# Nanobody variants against the addiction module toxin RelE

The nanobody in this series covered a surface of the addiction module toxin RelE where a helix lay beside β-strands and their adjoining loops. The patch mixed aliphatic and aromatic side chains with polar and acidic ones. All structures and binding effects described here were computed, not measured.

Target sequence: MIEYSDNFLKEAKKLSKKYKLLKTDLKQAVNEILDNQDLGVYLGCDLYKKRVKNSSIPTGKSGGFRIIIYKQVEEKIILISIYSKNDKESLTDEELSELVNLHFNK

Starting nanobody: ELQLVESGGGLVQAGGSLTVSCAASGFTVRFSTMHWSRQAPGKERELVATIRLDGQIYYADTVKGRFTISRDNAKNTLYLQMNSLKPEDTAMYYCARDEIRGGGKPYWGQGTQVTVSG

Predicted starting complex, target first:
């Protein structure tokens, strides 16, 4: 089961204005998660970072999107952040924990 | 600088109760995955309880139903309430913090001794 945090949805909306093919790229990433359980690289504390192709720029995954995923114990997957590597290098540990906290402890 | 200080250990009779505490500084307990572990002499360290970033709680089968992990965010402190204590619960009890992003081991405190007699 995949959930989307309010922060993820806001970031995706902003990116979709700049990157015309974002919805297609997200559909592919979601299929990879659901079909292959491909969450990307484990970060610790049940967080993962998944690289996602940016079809709105030249071929290759360099400079593509990053999706931050929180996986709960009962296999519930929450997409908590998305960014372009061209716009942001990474999130700090504090930022990651705050986004998870915001989603669960409103 | 990160610091974890456990306290509240002591000698207790079998069937009794005890609460141990872990005061944290240099980070926020609310925004961390936190654990209690224990180590008896001659035994490997055993995970006892975990509270995750999302607030979900895990207990080892050996303590489920008897132990309760909790936190007080205002005091930045983690607790372990231990009820129906048995001699086999005798151990040094440690709190720990998991780090987000790789490389480092969990940061451990120095521990507090719990001894259950009878």

Residues are numbered sequentially along each chain, not by an antibody scheme. Each design was made from the running best and ranked against it.

## Design 1: F31L

F31L, in CDR1, gave a large predicted gain and became the running best. Phe31 had rested against Ser97 and Glu98 of the target helix. Leucine kept both contacts, reached target Asn101 and formed a backbone hydrogen bond to Ser97, while binder Ile100 picked up target Leu43. The smaller, branched side chain probably let the loop settle more closely against the helix.

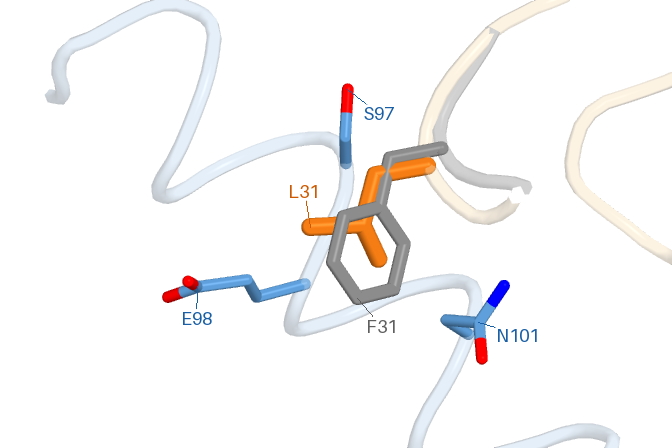
F31L, with the old side chain in gray, the new one in orange, and target Ser97, Glu98 and Asn101 in blue. Dashes in these pictures mark polar contacts in a single prediction; the description keeps to bonds found in a majority of the models.

## Design 2: I100M

The CDR3 mutation I100M was disfavored by the calculation. Ile100 had touched target Leu43, Cys45, Leu47, Asp93 and Leu96, and methionine lost Leu43 and Leu96. New contacts from binder Leu31 to target Glu94 and binder Asp98 to target Cys45 did not compensate. A flexible, unbranched chain apparently filled this largely nonpolar patch less well.

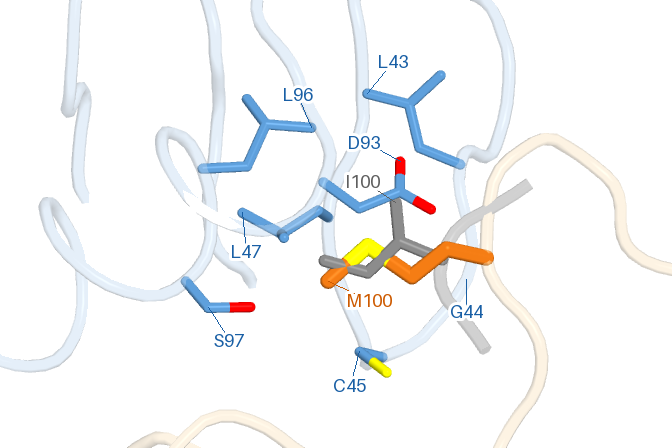
I100M among target Leu43, Cys45, Leu47, Asp93 and Leu96.

## Design 3: D54V

With D54V in CDR2, the modelled interaction became much weaker. Asp54 had hydrogen-bonded to target Tyr70 and Gln72, added a backbone bond to Tyr70, and lain against the rings of Tyr70 and Phe104. The variant could not be placed reliably. Valine's inability to form side-chain hydrogen bonds was a plausible cause.

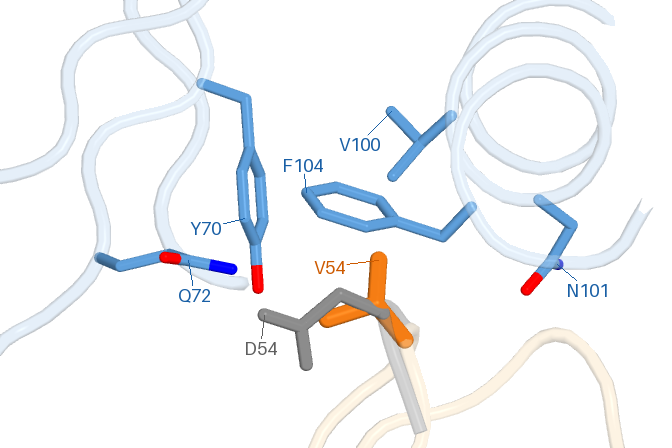
D54V beside target Tyr70, Gln72 and Phe104.

## Design 4: E99D

E99D, in CDR3, made a far poorer predicted binder. Glu99 had only grazed target Cys45, whereas the shorter aspartate put its negative charge near target Asp93. Repulsion was the likely penalty: a mutation that preserves a charge can still move it somewhere costly.

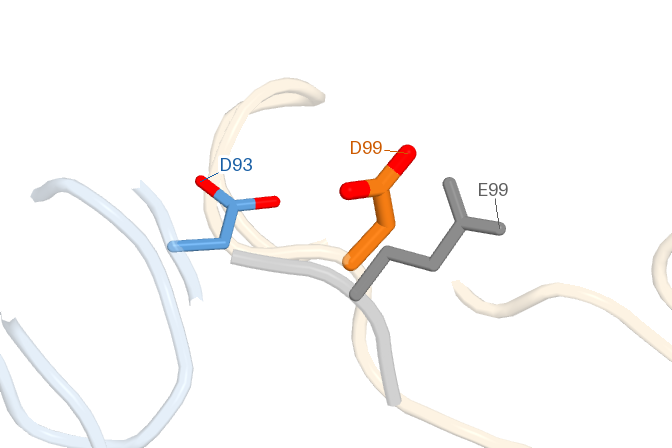
E99D with target Asp93.

## Design 5: D54Q

D54Q was predicted to bind much worse. No dependable pose emerged to show what became of aspartate's bonds to target Tyr70 and Gln72. Glutamine can form hydrogen bonds but is longer and neutral, which suggested that polarity alone was not enough.

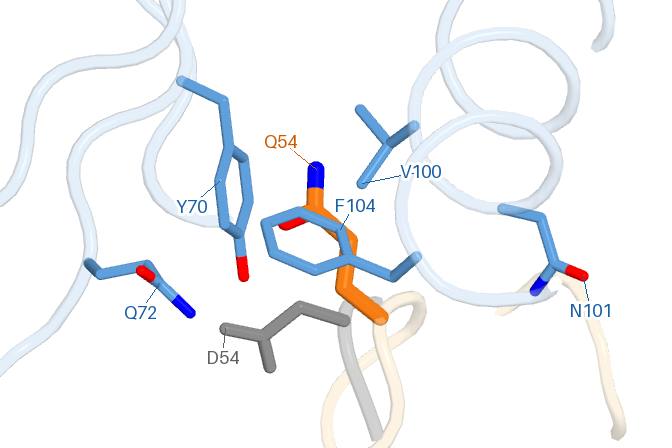
D54Q laid onto the earlier design's pose, near target Tyr70, Gln72 and Phe104.

## Design 6: D54G

A large predicted loss followed D54G. Glycine kept the backbone bond to target Tyr70 but gave up the side-chain bonds and the packing against Tyr70 and Phe104. Binder Arg52 and Gln56 gained contacts with target Gln72, yet these seemed a poor substitute for the aspartate side chain.

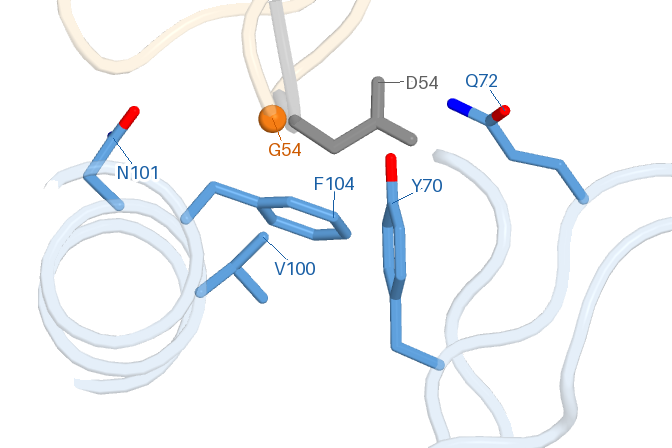
D54G with target Tyr70, Gln72 and Phe104.

## Design 7: Y58T

The calculation favored Y58T in CDR2, and the running best became F31L+Y58T. Tyr58 had made no consistent contact, while threonine lay against target Val73. Nearby, binder Gln56 now touched Val73 and hydrogen-bonded to its backbone and to target Glu74. Removing the bulky ring may have let this stretch of CDR2 approach the target loop.

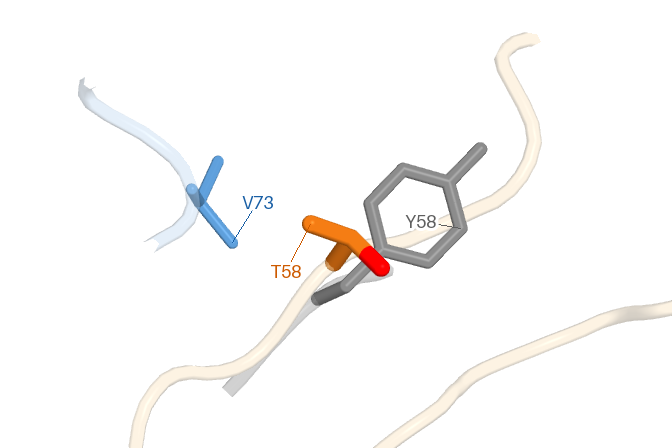
Y58T beside target Val73.

## Design 8: R101K

R101K, in CDR3, strengthened the modelled interaction and was carried forward, giving F31L+Y58T+R101K. Arg101 had formed a salt bridge with target Asp93, a hydrogen bond to the Leu91 backbone and a main-chain pairing with Leu43. Lysine kept only the Leu91 bond, but lay along target Thr92, Asp93 and Leu96.

Backbone pairing shifted to its neighbors, binder Ile100 with target Gly44 and binder Gly102 with target Leu43. Ile100 also traded target Leu47 for Ser97, and binder Leu31 lost its bond to Ser97. The benefit may have come from the fit of the whole loop, outweighing the lost salt bridge.

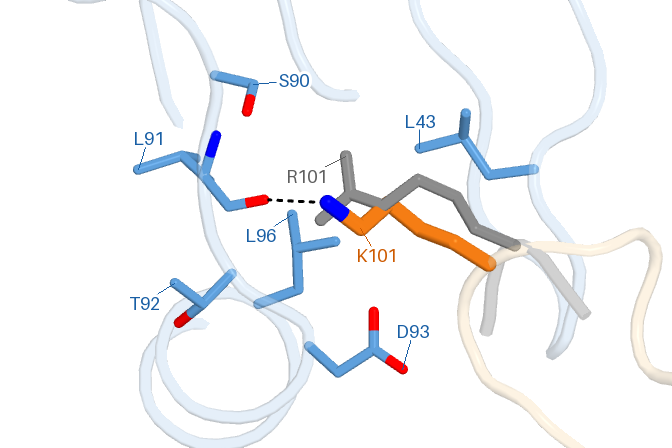
R101K among target Leu43, Leu91, Thr92, Asp93 and Leu96.

## Design 9: D54G

Applied to the updated running best, D54G was strongly disfavored by the calculation. Again only the backbone bond to target Tyr70 survived at this position. Binder Gln56, Thr58 and Ile100 also lost their respective links to target Glu74, Val73 and Gly44, suggesting that Asp54 helped position residues beyond its own site.

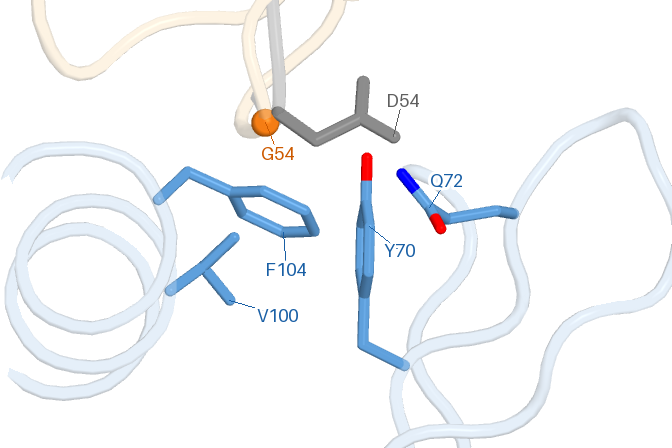
D54G near target Tyr70, Gln72, Val100 and Phe104.

## Design 10: L31D

L31D produced a large predicted loss. Leucine had covered target Ser97, Glu98 and Asn101, whereas the variant had no trustworthy placement. Aspartate offered less nonpolar surface and would probably have been repelled by Glu98.

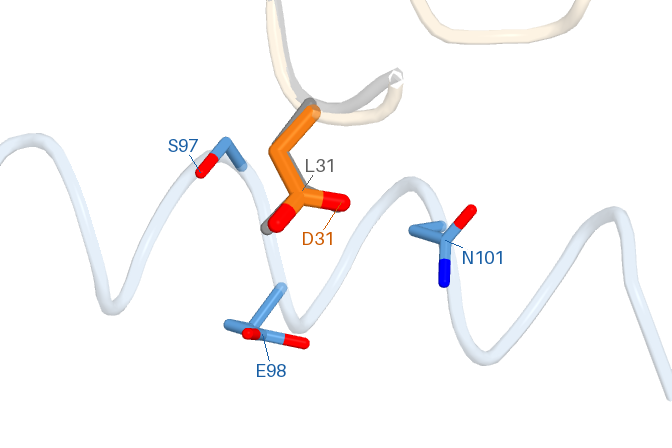
L31D laid onto the earlier design's pose, with target Ser97, Glu98 and Asn101.

## Design 11: I100F

The I100F design was a poorer predicted binder. Phenylalanine retained target Cys45, Asp93 and Leu96 and reached Leu47, but lost Ser97 and the backbone pairing with Gly44. Binder Lys101 let go of target Leu91, Asp93 and Leu96 while pairing with Leu43, and binder Leu31 and Leu53 gained contacts with target Ser97. The ring seemed to fit only by displacing its own loop.

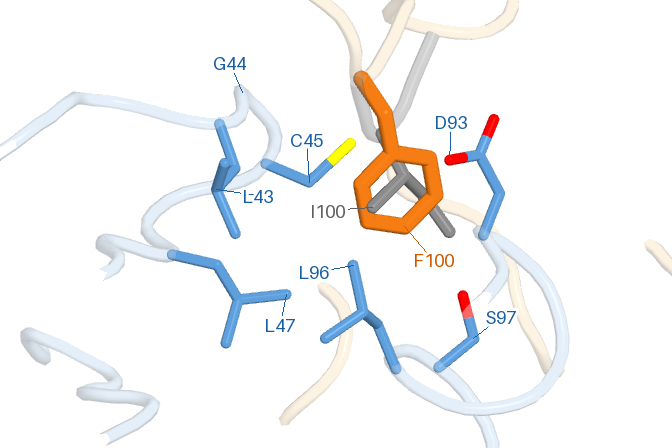
I100F among target Gly44, Cys45, Leu47, Asp93, Leu96 and Ser97.

## Design 12: K101S

K101S left predicted binding essentially unchanged, and the running best kept lysine. Serine gave up the bond to target Leu91 and the packing along Thr92, Asp93 and Leu96, but hydrogen-bonded to Asp93 through both backbone and side chain. These short polar contacts apparently balanced what was lost.

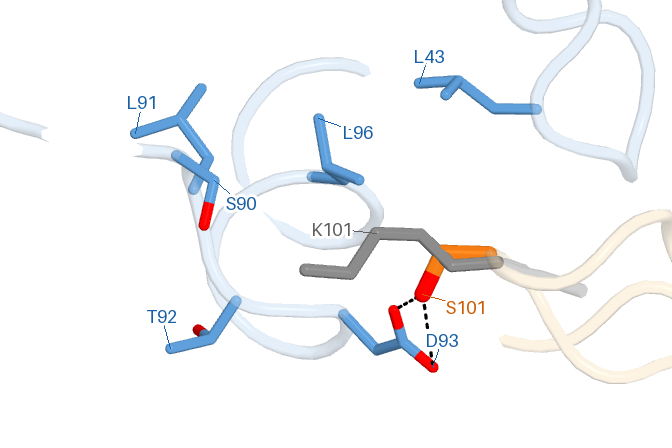
K101S with target Leu91, Thr92, Asp93 and Leu96.

## Design 13: L31F

Restoring phenylalanine through L31F made the modelled interaction far weaker. Leucine's fit against target Ser97, Glu98 and Asn101 gave way to an uncertain pose. The ranking agreed with the first design, although the contacts did not explain why Phe31 could be placed in the starting nanobody and not here.

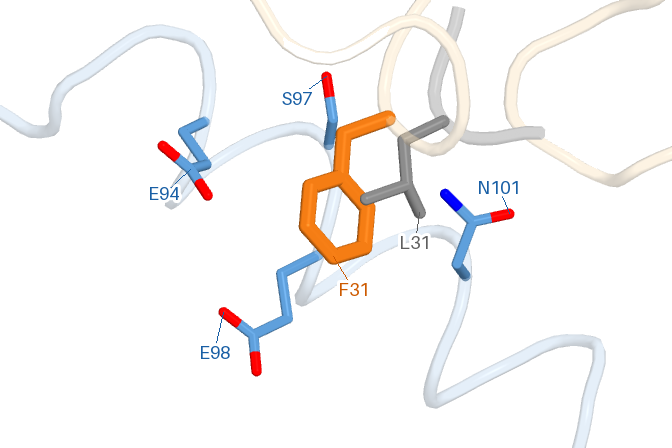
L31F beside target Glu94, Ser97, Glu98 and Asn101.

## Design 14: D54L

The calculation heavily disfavored D54L, and no reliable arrangement of the complex emerged. Leucine branches at the same point as aspartate but could not have supplied its side-chain bonds to target Tyr70 and Gln72. Despite the surrounding aromatic rings, the site appeared to need more than nonpolar bulk.

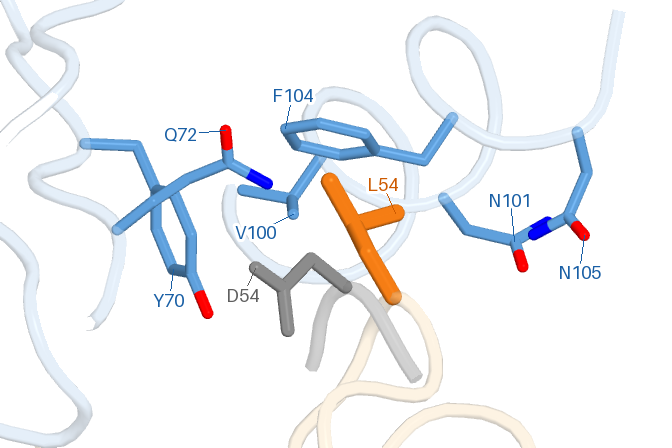
D54L laid onto the earlier design's pose, near target Tyr70, Gln72 and Phe104.

## Design 15: R52F

R52F, in CDR2, was predicted to bind far worse. Arg52 had formed a salt bridge with target Asp46 and leaned on Val73. The variant's placement was uncertain, but a rigid, neutral ring would presumably have left Asp46 without its charged partner.

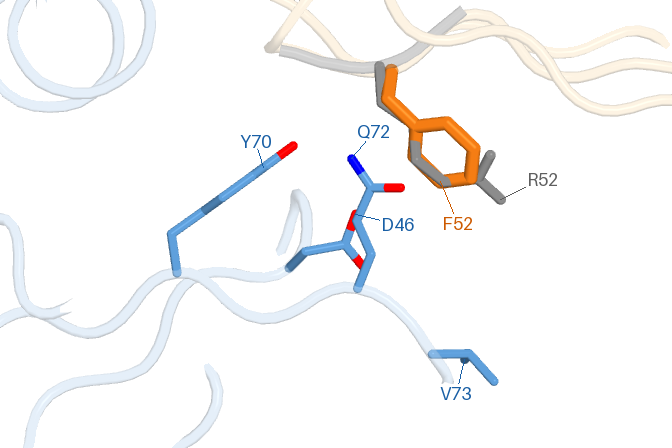
R52F with target Asp46, Tyr70, Gln72 and Val73.

## Design 16: K101G

K101G brought a large predicted loss. Glycine paired with the backbone of target Leu43 but lost lysine's contacts with Leu91, Thr92, Asp93 and Leu96. Binder Ile100 and Gly102 lost their backbone pairings, and Ile100 moved from target Ser97 to Leu47. New contacts from binder Leu31 and Leu53 to Ser97 did not compensate. Arginine, lysine and serine had all engaged target Asp93, so losing that contact, perhaps along with added flexibility, was a likely cause.

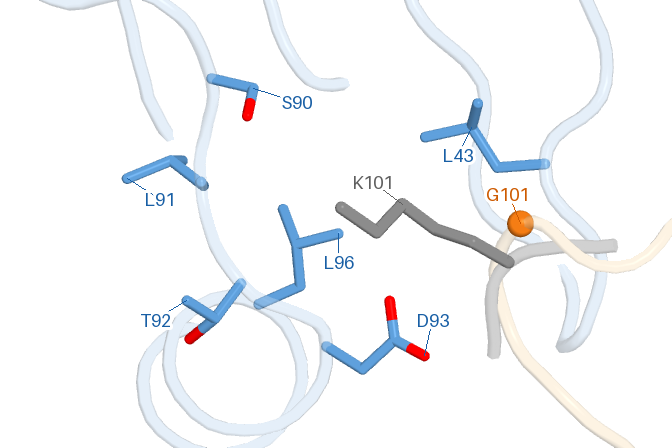
K101G among target Leu43, Leu91, Thr92, Asp93 and Leu96.

## The overall best: F31L+Y58T+R101K

F31L+Y58T+R101K finished as the running best. It was a far better predicted binder than the start, and its interface was modelled with confidence.

Final sequence: ELQLVESGGGLVQAGGSLTVSCAASGFTVRLSTMHWSRQAPGKERELVATIRLDGQITYADTVKGRFTISRDNAKNTLYLQMNSLKPEDTAMYYCARDEIKGGGKPYWGQGTQVTVSG

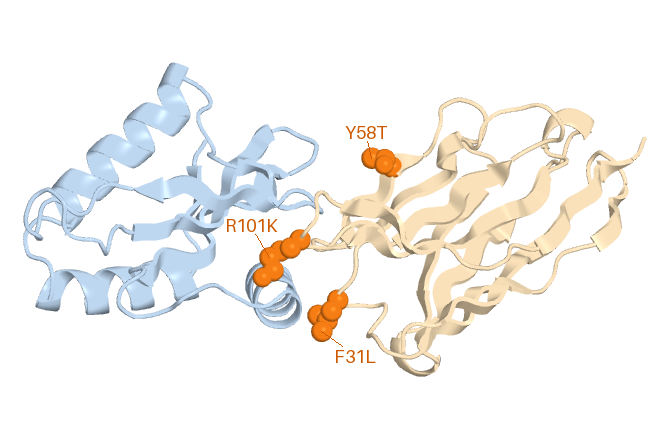
The whole final complex, with the target in pale blue, the binder in pale orange and the side chains of F31L+Y58T+R101K as orange spheres.

## What RelE wants from a binder

In CDR2, the predictions favored a short carboxylate at position 54 to hydrogen-bond with target Tyr70 and Gln72, and every replacement tried caused a large predicted loss. They also favored arginine at 52 opposite target Asp46 and a small threonine at 58 against Val73. Binder Thr33, Leu53 and Gln56 added contacts but were never varied.

In CDR1 and CDR3, the predictions favored medium-sized, branched hydrophobic side chains: leucine at 31 on the target helix and isoleucine at 100 between target Cys45 and Leu96. Lysine or serine at 101 engaged target Asp93 with similar results, while the neighboring CDR3 backbone paired with target Leu43 and Gly44.

The calculation argued against phenylalanine at binder positions 31, 52 and 100, methionine at 100, glycine at 54 or 101, and aspartate at 31 or 99, where the target already presented negative charge.